Side-chain edits in a minibinder against a Gordonia immunity protein 63 domain

The target was an Immunity protein 63 domain-containing protein from Gordonia, possibly a single domain of it.

Target sequence: MTVVDGGLDESMKSRIVELGRRMGAIDEDLPELSHLRDDGVPSCWQKHGVWHLTVRERANIVSDRQTTSADEFLFFVAESIAERMSRRLHPPGTPDFRRVSWQAQFDILRTINPAWADTWLRQTRSQLVDAGVDDDVIALLPTG

Starting minibinder: MDTLSKEYLKSYHKIRRILKENPSSGGLSEVRSEIEGILEAFGQVEKYKDIYDKFKDPFLTSYSKDSLEKLINGINKSFVNVVWGSI

The two are predicted to dock like this:
């Protein structure tokens, strides 16, 4: 199977579309699947057996999460979709935004894959600790 | 977490370590170099550009241990708000 320059194979595209459907996503929640964008919207692509979820903004690679594991890649995509869904459902300025947005992300992920939700929670808590965030803010994370 | 956030946190911890360890003038110069790199990187990405705008001028006059510590603490507070939202 030949991968188009910067694009995904059709099998992975189909899996991501179905994942989004199962999550209740709309098109704007999904990453770009056909090419590498430069406008801050996440793009999925592959090269030399490595899947990439890349955020690029005019000449800058803001983020480039990569893996050789299809299951791990789908997790990266699910996290991106859940985050975009959560921000659409609970936009900035929403009362208690931190708690409700994190809870929505967790719930969306748990519906798809409880292990993914647990991993997201552990990783998020670890990142907050590493950034020196106050304990009372960290306590706003879902309890499981 | 995006690549810029990970690079920022590495610099943040390096800066905090230097400031805690009774820095020489060379250590303070190294801290200024790290903060300059952080601000330049933030200024190039829309998500973080407001941090650059807020701290670029205070950076120009921050040379002492106390002013550099105040500066990096302010930057970190803004960073946390950008990544995980305020409140």
């Amino acid at each position: 199977m030949t991968v188009v320059d910067g694009g995904l194979d059709e099998s992975m595209k189909s899996r991501i579309v179905e994942l989004g459907r199962r999550m209740g996503a709309i098109d704007e929640d999904l990453p770009e699947l056909s090419h590498l964008r430069d406008d801050g919207v996440p793009s999925c692509w592959q090269k030399h057996g490595v899947w990439h979820l890349t955020v690029r903004e005019r000449a800058n690679i803001v983020s480039d999460r990569q893996t050789t594991s299809a299951d791990e890649f789908l997790f990266f995509v699910a996290e991106s979709i859940a985050e975009r869904m959560s921000r659409r459902l609970h936009p900035p300025g929403t009362p208690d935004f931190r708690r409700v947005s994190w809870q929505a992300q967790f719930d969306i992920l748990r519906t798809i894959n409880p292990a993914w939700a647990d991993t997201w929670l552990r990783q998020t808590r670890s990142q907050l600790v590493d950034a020196g965030v106050d304990d009372d803010v960290i306590a706003l994370l879902p309890t499981g | 977490m995006d690549t810029l956030s990970k690079e920022y946190l590495k610099s943040y911890h390096k800066i905090r370590r230097i400031l805690k360890e009774n820095p020489s003038s060379g250590g303070l110069s190294e801290v200024r170099s790290e903060i300059e790199g952080i601000l330049e990187a933030f200024g190039q990405v829309e998500k973080y550009k407001d941090i650059y705008d807020k701290f670029k001028d205070p950076f120009l006059t921050s040379y002492s241990k106390d002013s550099l510590e105040k500066l990096i603490n302010g930057i970190n507070k803004s960073f946390v708000n950008v990544v995980w939202g305020s409140i």

All structures and outcomes were computed predictions about the interface, and none was tested by experiment.

The first round made p.Leu4His in the binder's first helix, and the design was about level by the score. Leu4 had only grazed target Val62, whereas histidine rested against that residue and hydrogen-bonded to its backbone. The closer contact brought no evident gain, and the starting sequence remained the working design.

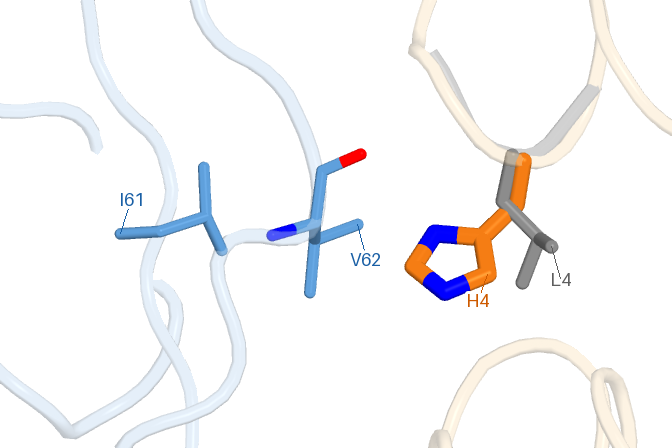
The p.Leu4His edit beside target Ile61 and Val62, with the old side chain in gray, the new one in orange and target residues in blue. Each close-up shows one of several predicted models, with close polar atoms joined by dashes; only those that persist from model to model count as bonds in the text.

In the same helix, p.Thr3Asp was expected to help. Thr3 had formed a backbone-to-backbone hydrogen bond with Val62, in a target strand. Aspartate preserved it, lay against target Ser63 and hydrogen-bonded to the backbone of target Asp64. The benefit probably came from engaging a longer stretch of the strand, and Asp3 was carried forward.

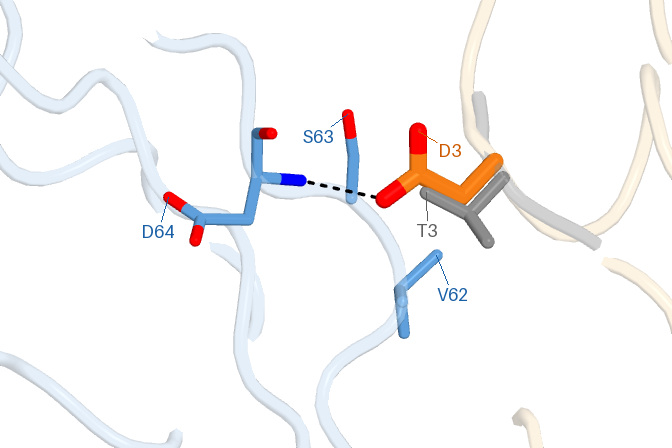
The p.Thr3Asp edit with target Val62, Ser63 and Asp64.

With p.Ser86Pro, in the binder's C-terminal loop, the modelled interface improved greatly. Serine and proline both lay against target Phe97, and the gains appeared on either side. The backbone of binder Gly85 recovered a hydrogen bond to target Arg98 seen in the starting model, and binder Ile87 settled against target Arg98 and Val137. Proline restricts the backbone and may have held the tail in a shape suited to this surface. It joined the working design.

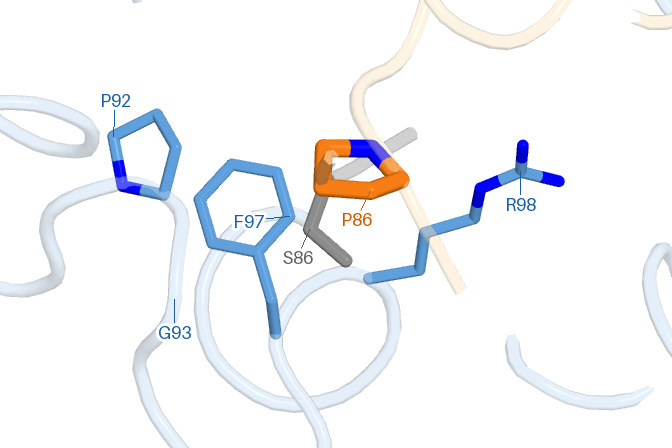
The p.Ser86Pro edit among target Pro92, Gly93, Phe97 and Arg98.

The neighbouring loop edit, p.Gly85Glu, was far inferior by the score and was dropped. Glycine had bonded through its backbone to target Arg98, but the glutamate variant could not be placed reliably on the target. Although an acid might seem a natural partner for arginine, the position probably needed glycine's small size or its access to unusual backbone angles.

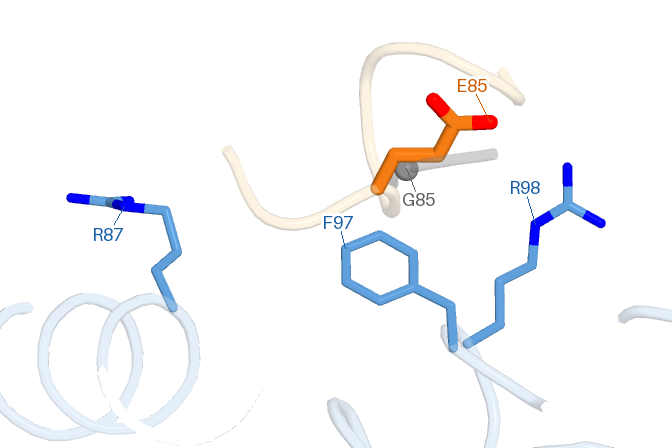
The p.Gly85Glu edit with target Arg87, Phe97 and Arg98.

Round five introduced p.Asn76Val in the binder's fourth helix, and the modelled interface deteriorated sharply. Asparagine had hydrogen-bonded to the backbone of Ala131, in a target helix, while valine hardly reached that residue. A valine side chain cannot form hydrogen bonds, which plausibly accounted for the loss. Asn76 stayed.

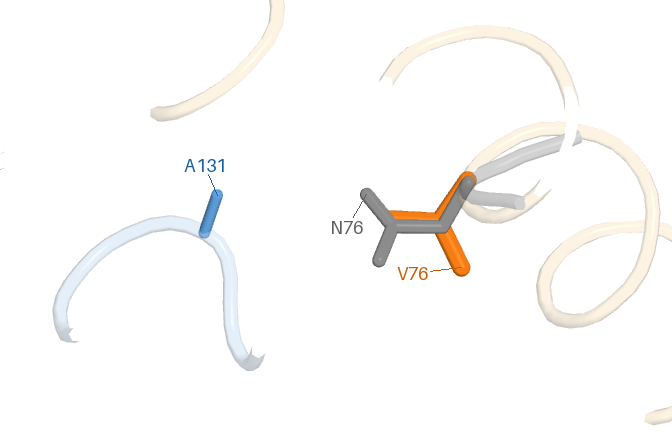
The p.Asn76Val edit beside target Ala131.

The next round combined p.Ser24Asp in a binder loop with p.Val80Leu and p.Val82Thr in the fourth helix, a set expected to hurt badly. Beforehand, Ser24 had made no lasting contact with the target, Val80 had rested on target Val133, and Val82 had brushed target Arg87. The variant had no dependable binding geometry and was discarded. Val80 was the most engaged of these positions, but this round alone could not assign the blame.

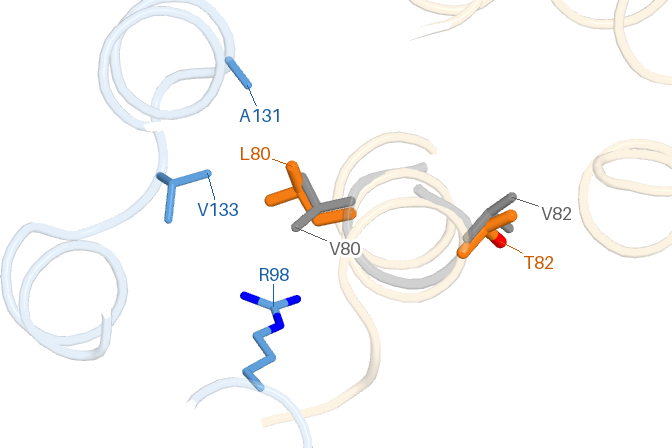
The p.Val80Leu and p.Val82Thr edits with target Arg98, Ala131 and Val133.

Also in the fourth helix, p.Val83Tyr was inferior by the score. Valine and tyrosine each made only glancing contact with target Arg87, so the larger ring gained no new partner. The contacts did not explain the decline, and valine was retained.

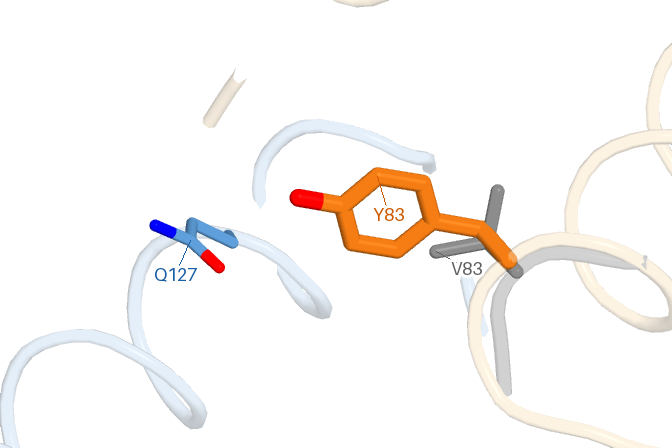
The p.Val83Tyr edit shown with target Gln127.

In the terminal loop, p.Gly85Gln was expected to hurt severely and was not kept. Where glycine had supplied a backbone hydrogen bond to target Arg98, glutamine left the binder's placement uncertain. Because a neutral side chain fared like glutamate, negative charge was unlikely to be the main problem. Added bulk or lost backbone freedom fitted both results.

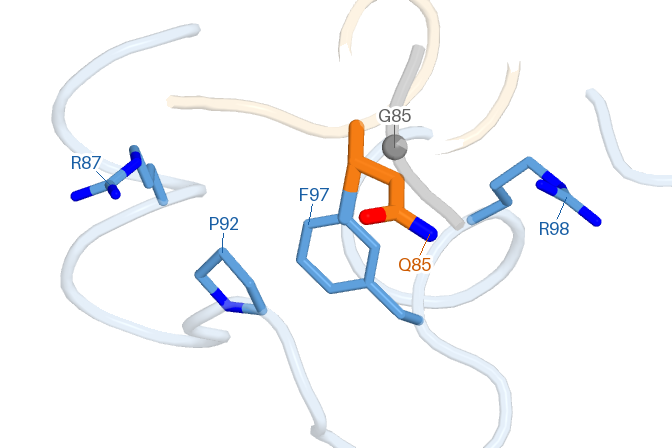
The p.Gly85Gln edit among target Arg87, Pro92, Phe97 and Arg98.

Round nine brought together p.Val45Ile, p.Trp84Phe and p.Pro86Ala, and the modelled interface deteriorated greatly. In the working design, the loop residues Val45 and Pro86 had lain against target Val62 and Phe97, respectively. Trp84, in the fourth helix, had nestled among target Trp102, Gln127, Leu128 and Ala131. The variant gave no trustworthy arrangement and was set aside. A smaller ring and a looser tail were plausible causes, though the edits could not be separated.

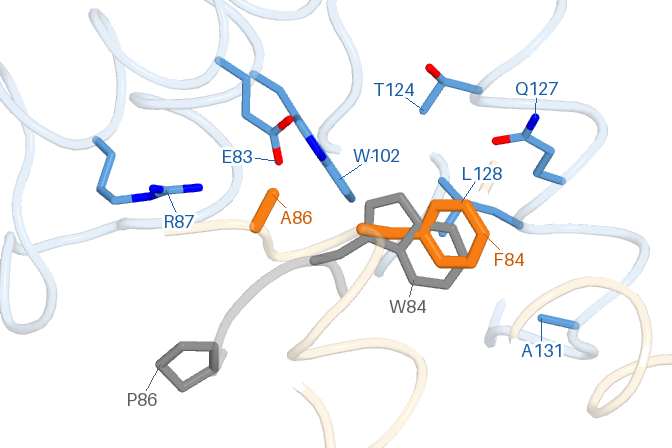
The p.Trp84Phe and p.Pro86Ala edits with target residues including Arg87, Trp102, Gln127, Leu128 and Ala131.

A design carrying p.Glu46Ser, in the binder's third helix, was superior by the score. Glutamate had hydrogen-bonded to Glu57, in a target strand, through its backbone alone. Serine kept that bond and added one from its side chain. Exchanging an acid for a small hydroxyl donor probably also eased repulsion between like charges. Ser46 entered the working design.

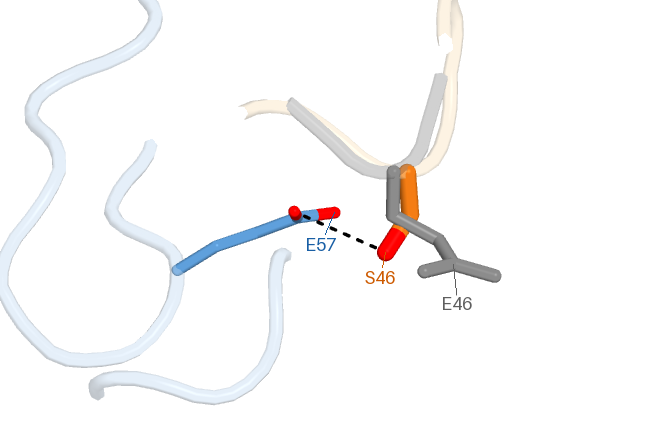
The p.Glu46Ser edit beside target Glu57.

The edit p.Asn76His, in the fourth helix, was expected to make little difference. Histidine preserved asparagine's hydrogen bond to the backbone of target Ala131 and also pressed against that residue, while binder His13 lost its close packing with target Asp130. These changes may have cancelled out. Set beside the valine result, this suggested that position 76 needed a hydrogen-bonding side chain. The working design was unchanged.

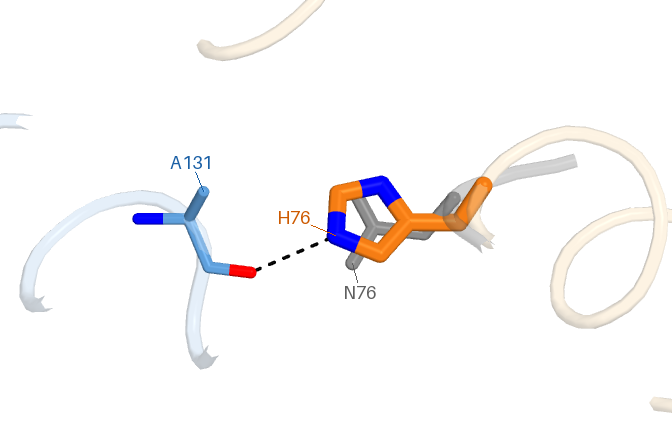
The p.Asn76His edit beside target Ala131.

Round twelve joined p.Leu4Arg, p.Trp84Tyr and p.Ile87Leu, and the result was inferior by the score. Where Leu4 had skimmed target Val62, arginine lay against it, paired with it backbone to backbone and hydrogen-bonded to target Asn60. Leu87 met target Arg98 and Val137 as isoleucine had. Tyr84 stayed against target Trp102 and Leu128, but exchanged tryptophan's packing with Gln127 for a hydrogen bond and no longer covered Ala131. Poorer filling of this site may have outweighed the gains along the strand, although no edit was isolated. None was carried forward.

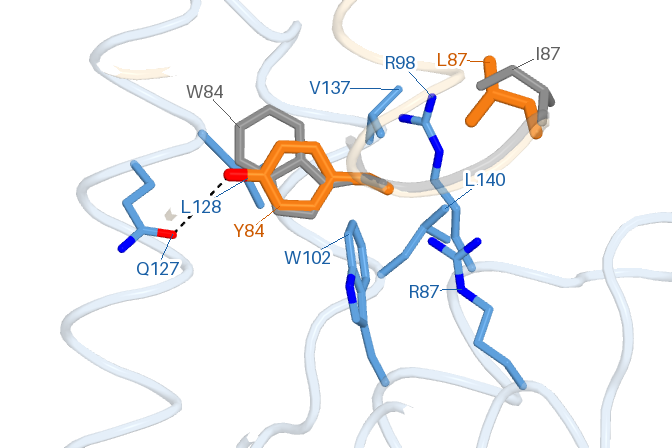
The p.Trp84Tyr and p.Ile87Leu edits with target residues including Arg98, Trp102, Gln127, Leu128 and Val137.

When p.Val80Leu was made alone in the fourth helix, the modelled interface deteriorated steeply, and valine was kept. Leucine contacted target Val133 just as valine had, so the contacts gave no explanation, though the longer side chain may have fitted the space poorly. This edit could have sufficed to cause the loss in round six, without clearing the other edits made there.

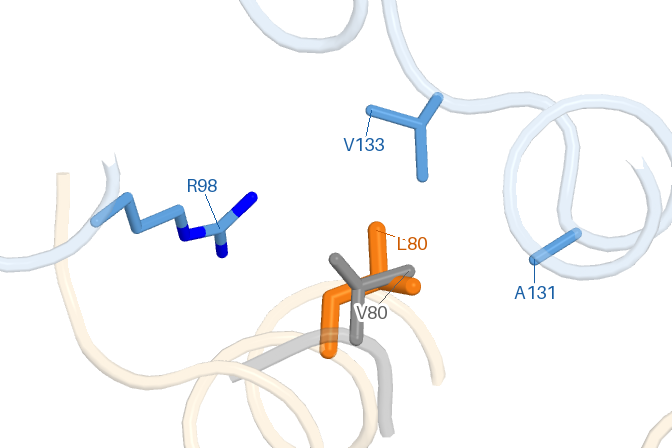
The p.Val80Leu edit with target Arg98, Ala131 and Val133.

At the end of the same helix, p.Trp84Ile was far inferior by the score. Tryptophan had spanned target Trp102, Gln127, Leu128 and Ala131, whereas the isoleucine variant found no convincing position on the target. Hydrophobic character alone was apparently insufficient, and this site among the target's helices seemed to favor the broad, flat indole ring. Trp84 remained.

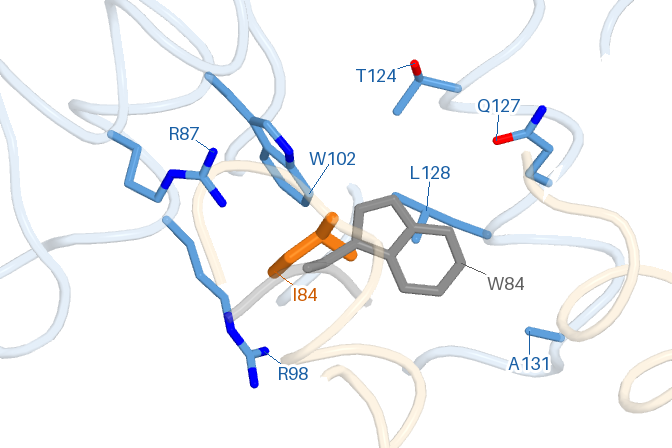
The p.Trp84Ile edit with target residues including Trp102, Thr124, Gln127, Leu128 and Ala131.

In the binder's first helix, p.His13Asn was expected to hurt. Histidine had lain against target Asp130 and hydrogen-bonded to both its backbone and its side chain. Asparagine retained only the bond to the backbone, perhaps because its reach was shorter. New contacts from binder Leu9 to target Asp130 and from binder Tyr12 to target Ala131 evidently did not compensate, and the edit was left out.

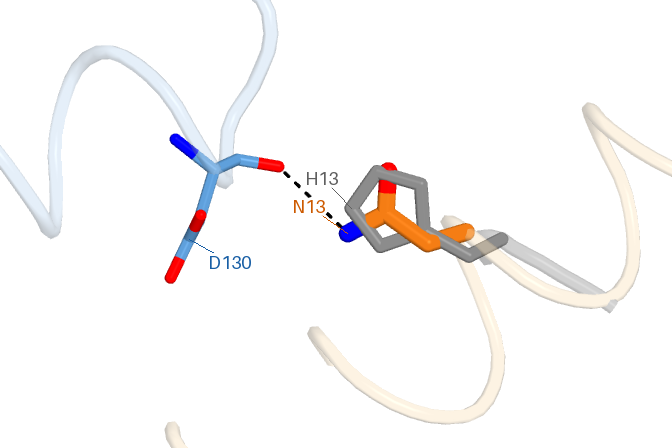
The p.His13Asn edit beside target Asp130.

Round sixteen combined p.Asn76His and p.Phe79Trp in the fourth helix with p.Ile87Ala in the tail, and the modelled interface improved. His76 again kept the bond to the backbone of target Ala131 and leaned on that residue. Trp79 also reached Ala131, where phenylalanine had made no stable target contact. Ala87 gave up isoleucine's packing with target Arg98 and Val137, merely brushing Arg98, and binder His13 lost its packing with target Asp130. Since His76 alone had been neutral, the added coverage by Trp79 was a plausible contributor, but only the combination was shown to help. All three edits were adopted.

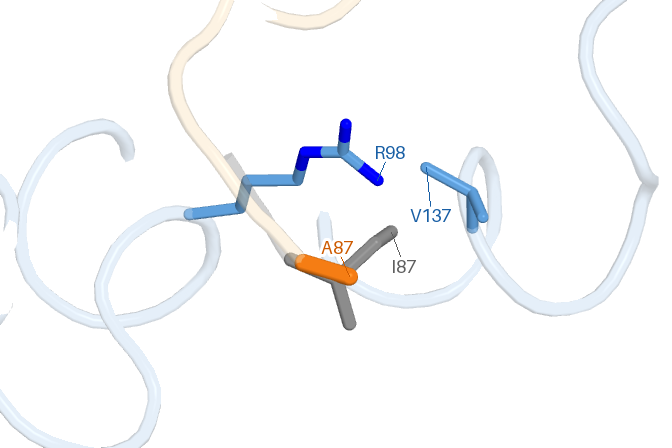
The p.Ile87Ala edit with target Arg98 and Val137.

The edit p.Val80Trp, in the fourth helix, was expected to hurt greatly and was rejected. Valine had rested on target Val133, and tryptophan extended to target Arg98, Leu128 and Val137 as well. Binder Trp84 gained a backbone hydrogen bond to target Arg98, but binder Pro86 came away from target Phe97. Together with the leucine result, this suggested that extra bulk at position 80 disturbed the surrounding fit, even when it touched more of the target.

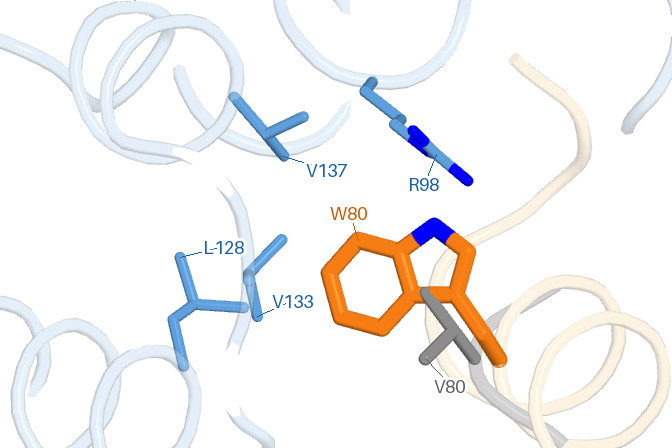
The p.Val80Trp edit among target Arg98, Leu128, Val133 and Val137.

The best design overall was the working design from round sixteen, carrying p.Thr3Asp, p.Glu46Ser, p.Asn76His, p.Phe79Trp, p.Ser86Pro and p.Ile87Ala. It was far superior to the start by the score, and its interface was predicted with confidence.

Final sequence: MDDLSKEYLKSYHKIRRILKENPSSGGLSEVRSEIEGILEAFGQVSKYKDIYDKFKDPFLTSYSKDSLEKLINGIHKSWVNVVWGPA

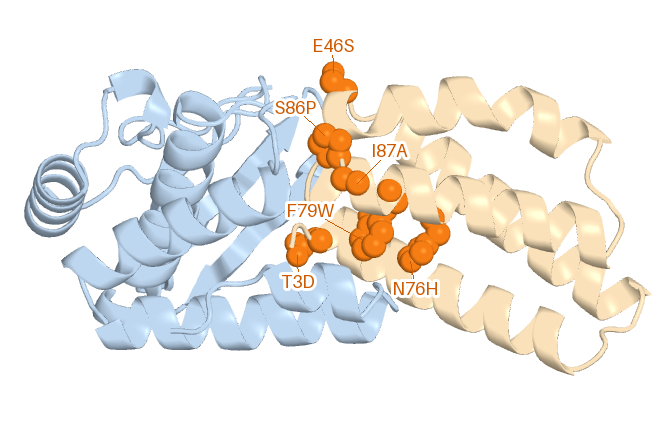
The whole final complex, with the target in pale blue, the binder in pale orange and side chains that differ from the start as orange spheres.

The predictions favored a binder anchored by its fourth helix and tail. The preferred arrangement had tryptophan at position 84 against target Trp102, Gln127, Leu128 and Ala131, with a compact valine at 80 on target Val133. Glycine at 85 offered its backbone to target Arg98, and proline at 86 lay against target Pro92 and Phe97. Around target Asp130 and Ala131, the models favored histidine at binder position 13 and a hydrogen-bonding asparagine or histidine at 76. Binder Trp79 and Ala87 were supported only as part of a combination. Along the target strands, short polar side chains were preferred, with aspartate at binder position 3 reaching the backbone of target Asp64 and serine at 46 bonding to target Glu57.

The predictions argued against larger residues at binder positions 80 and 85, smaller replacements for Trp84 or His13, valine at 76, tyrosine at 83 and an acid facing target Glu57. Additional contacts did not by themselves mean stronger predicted binding, and appeared useful only when the fit around binder Trp84 and Pro86 was preserved.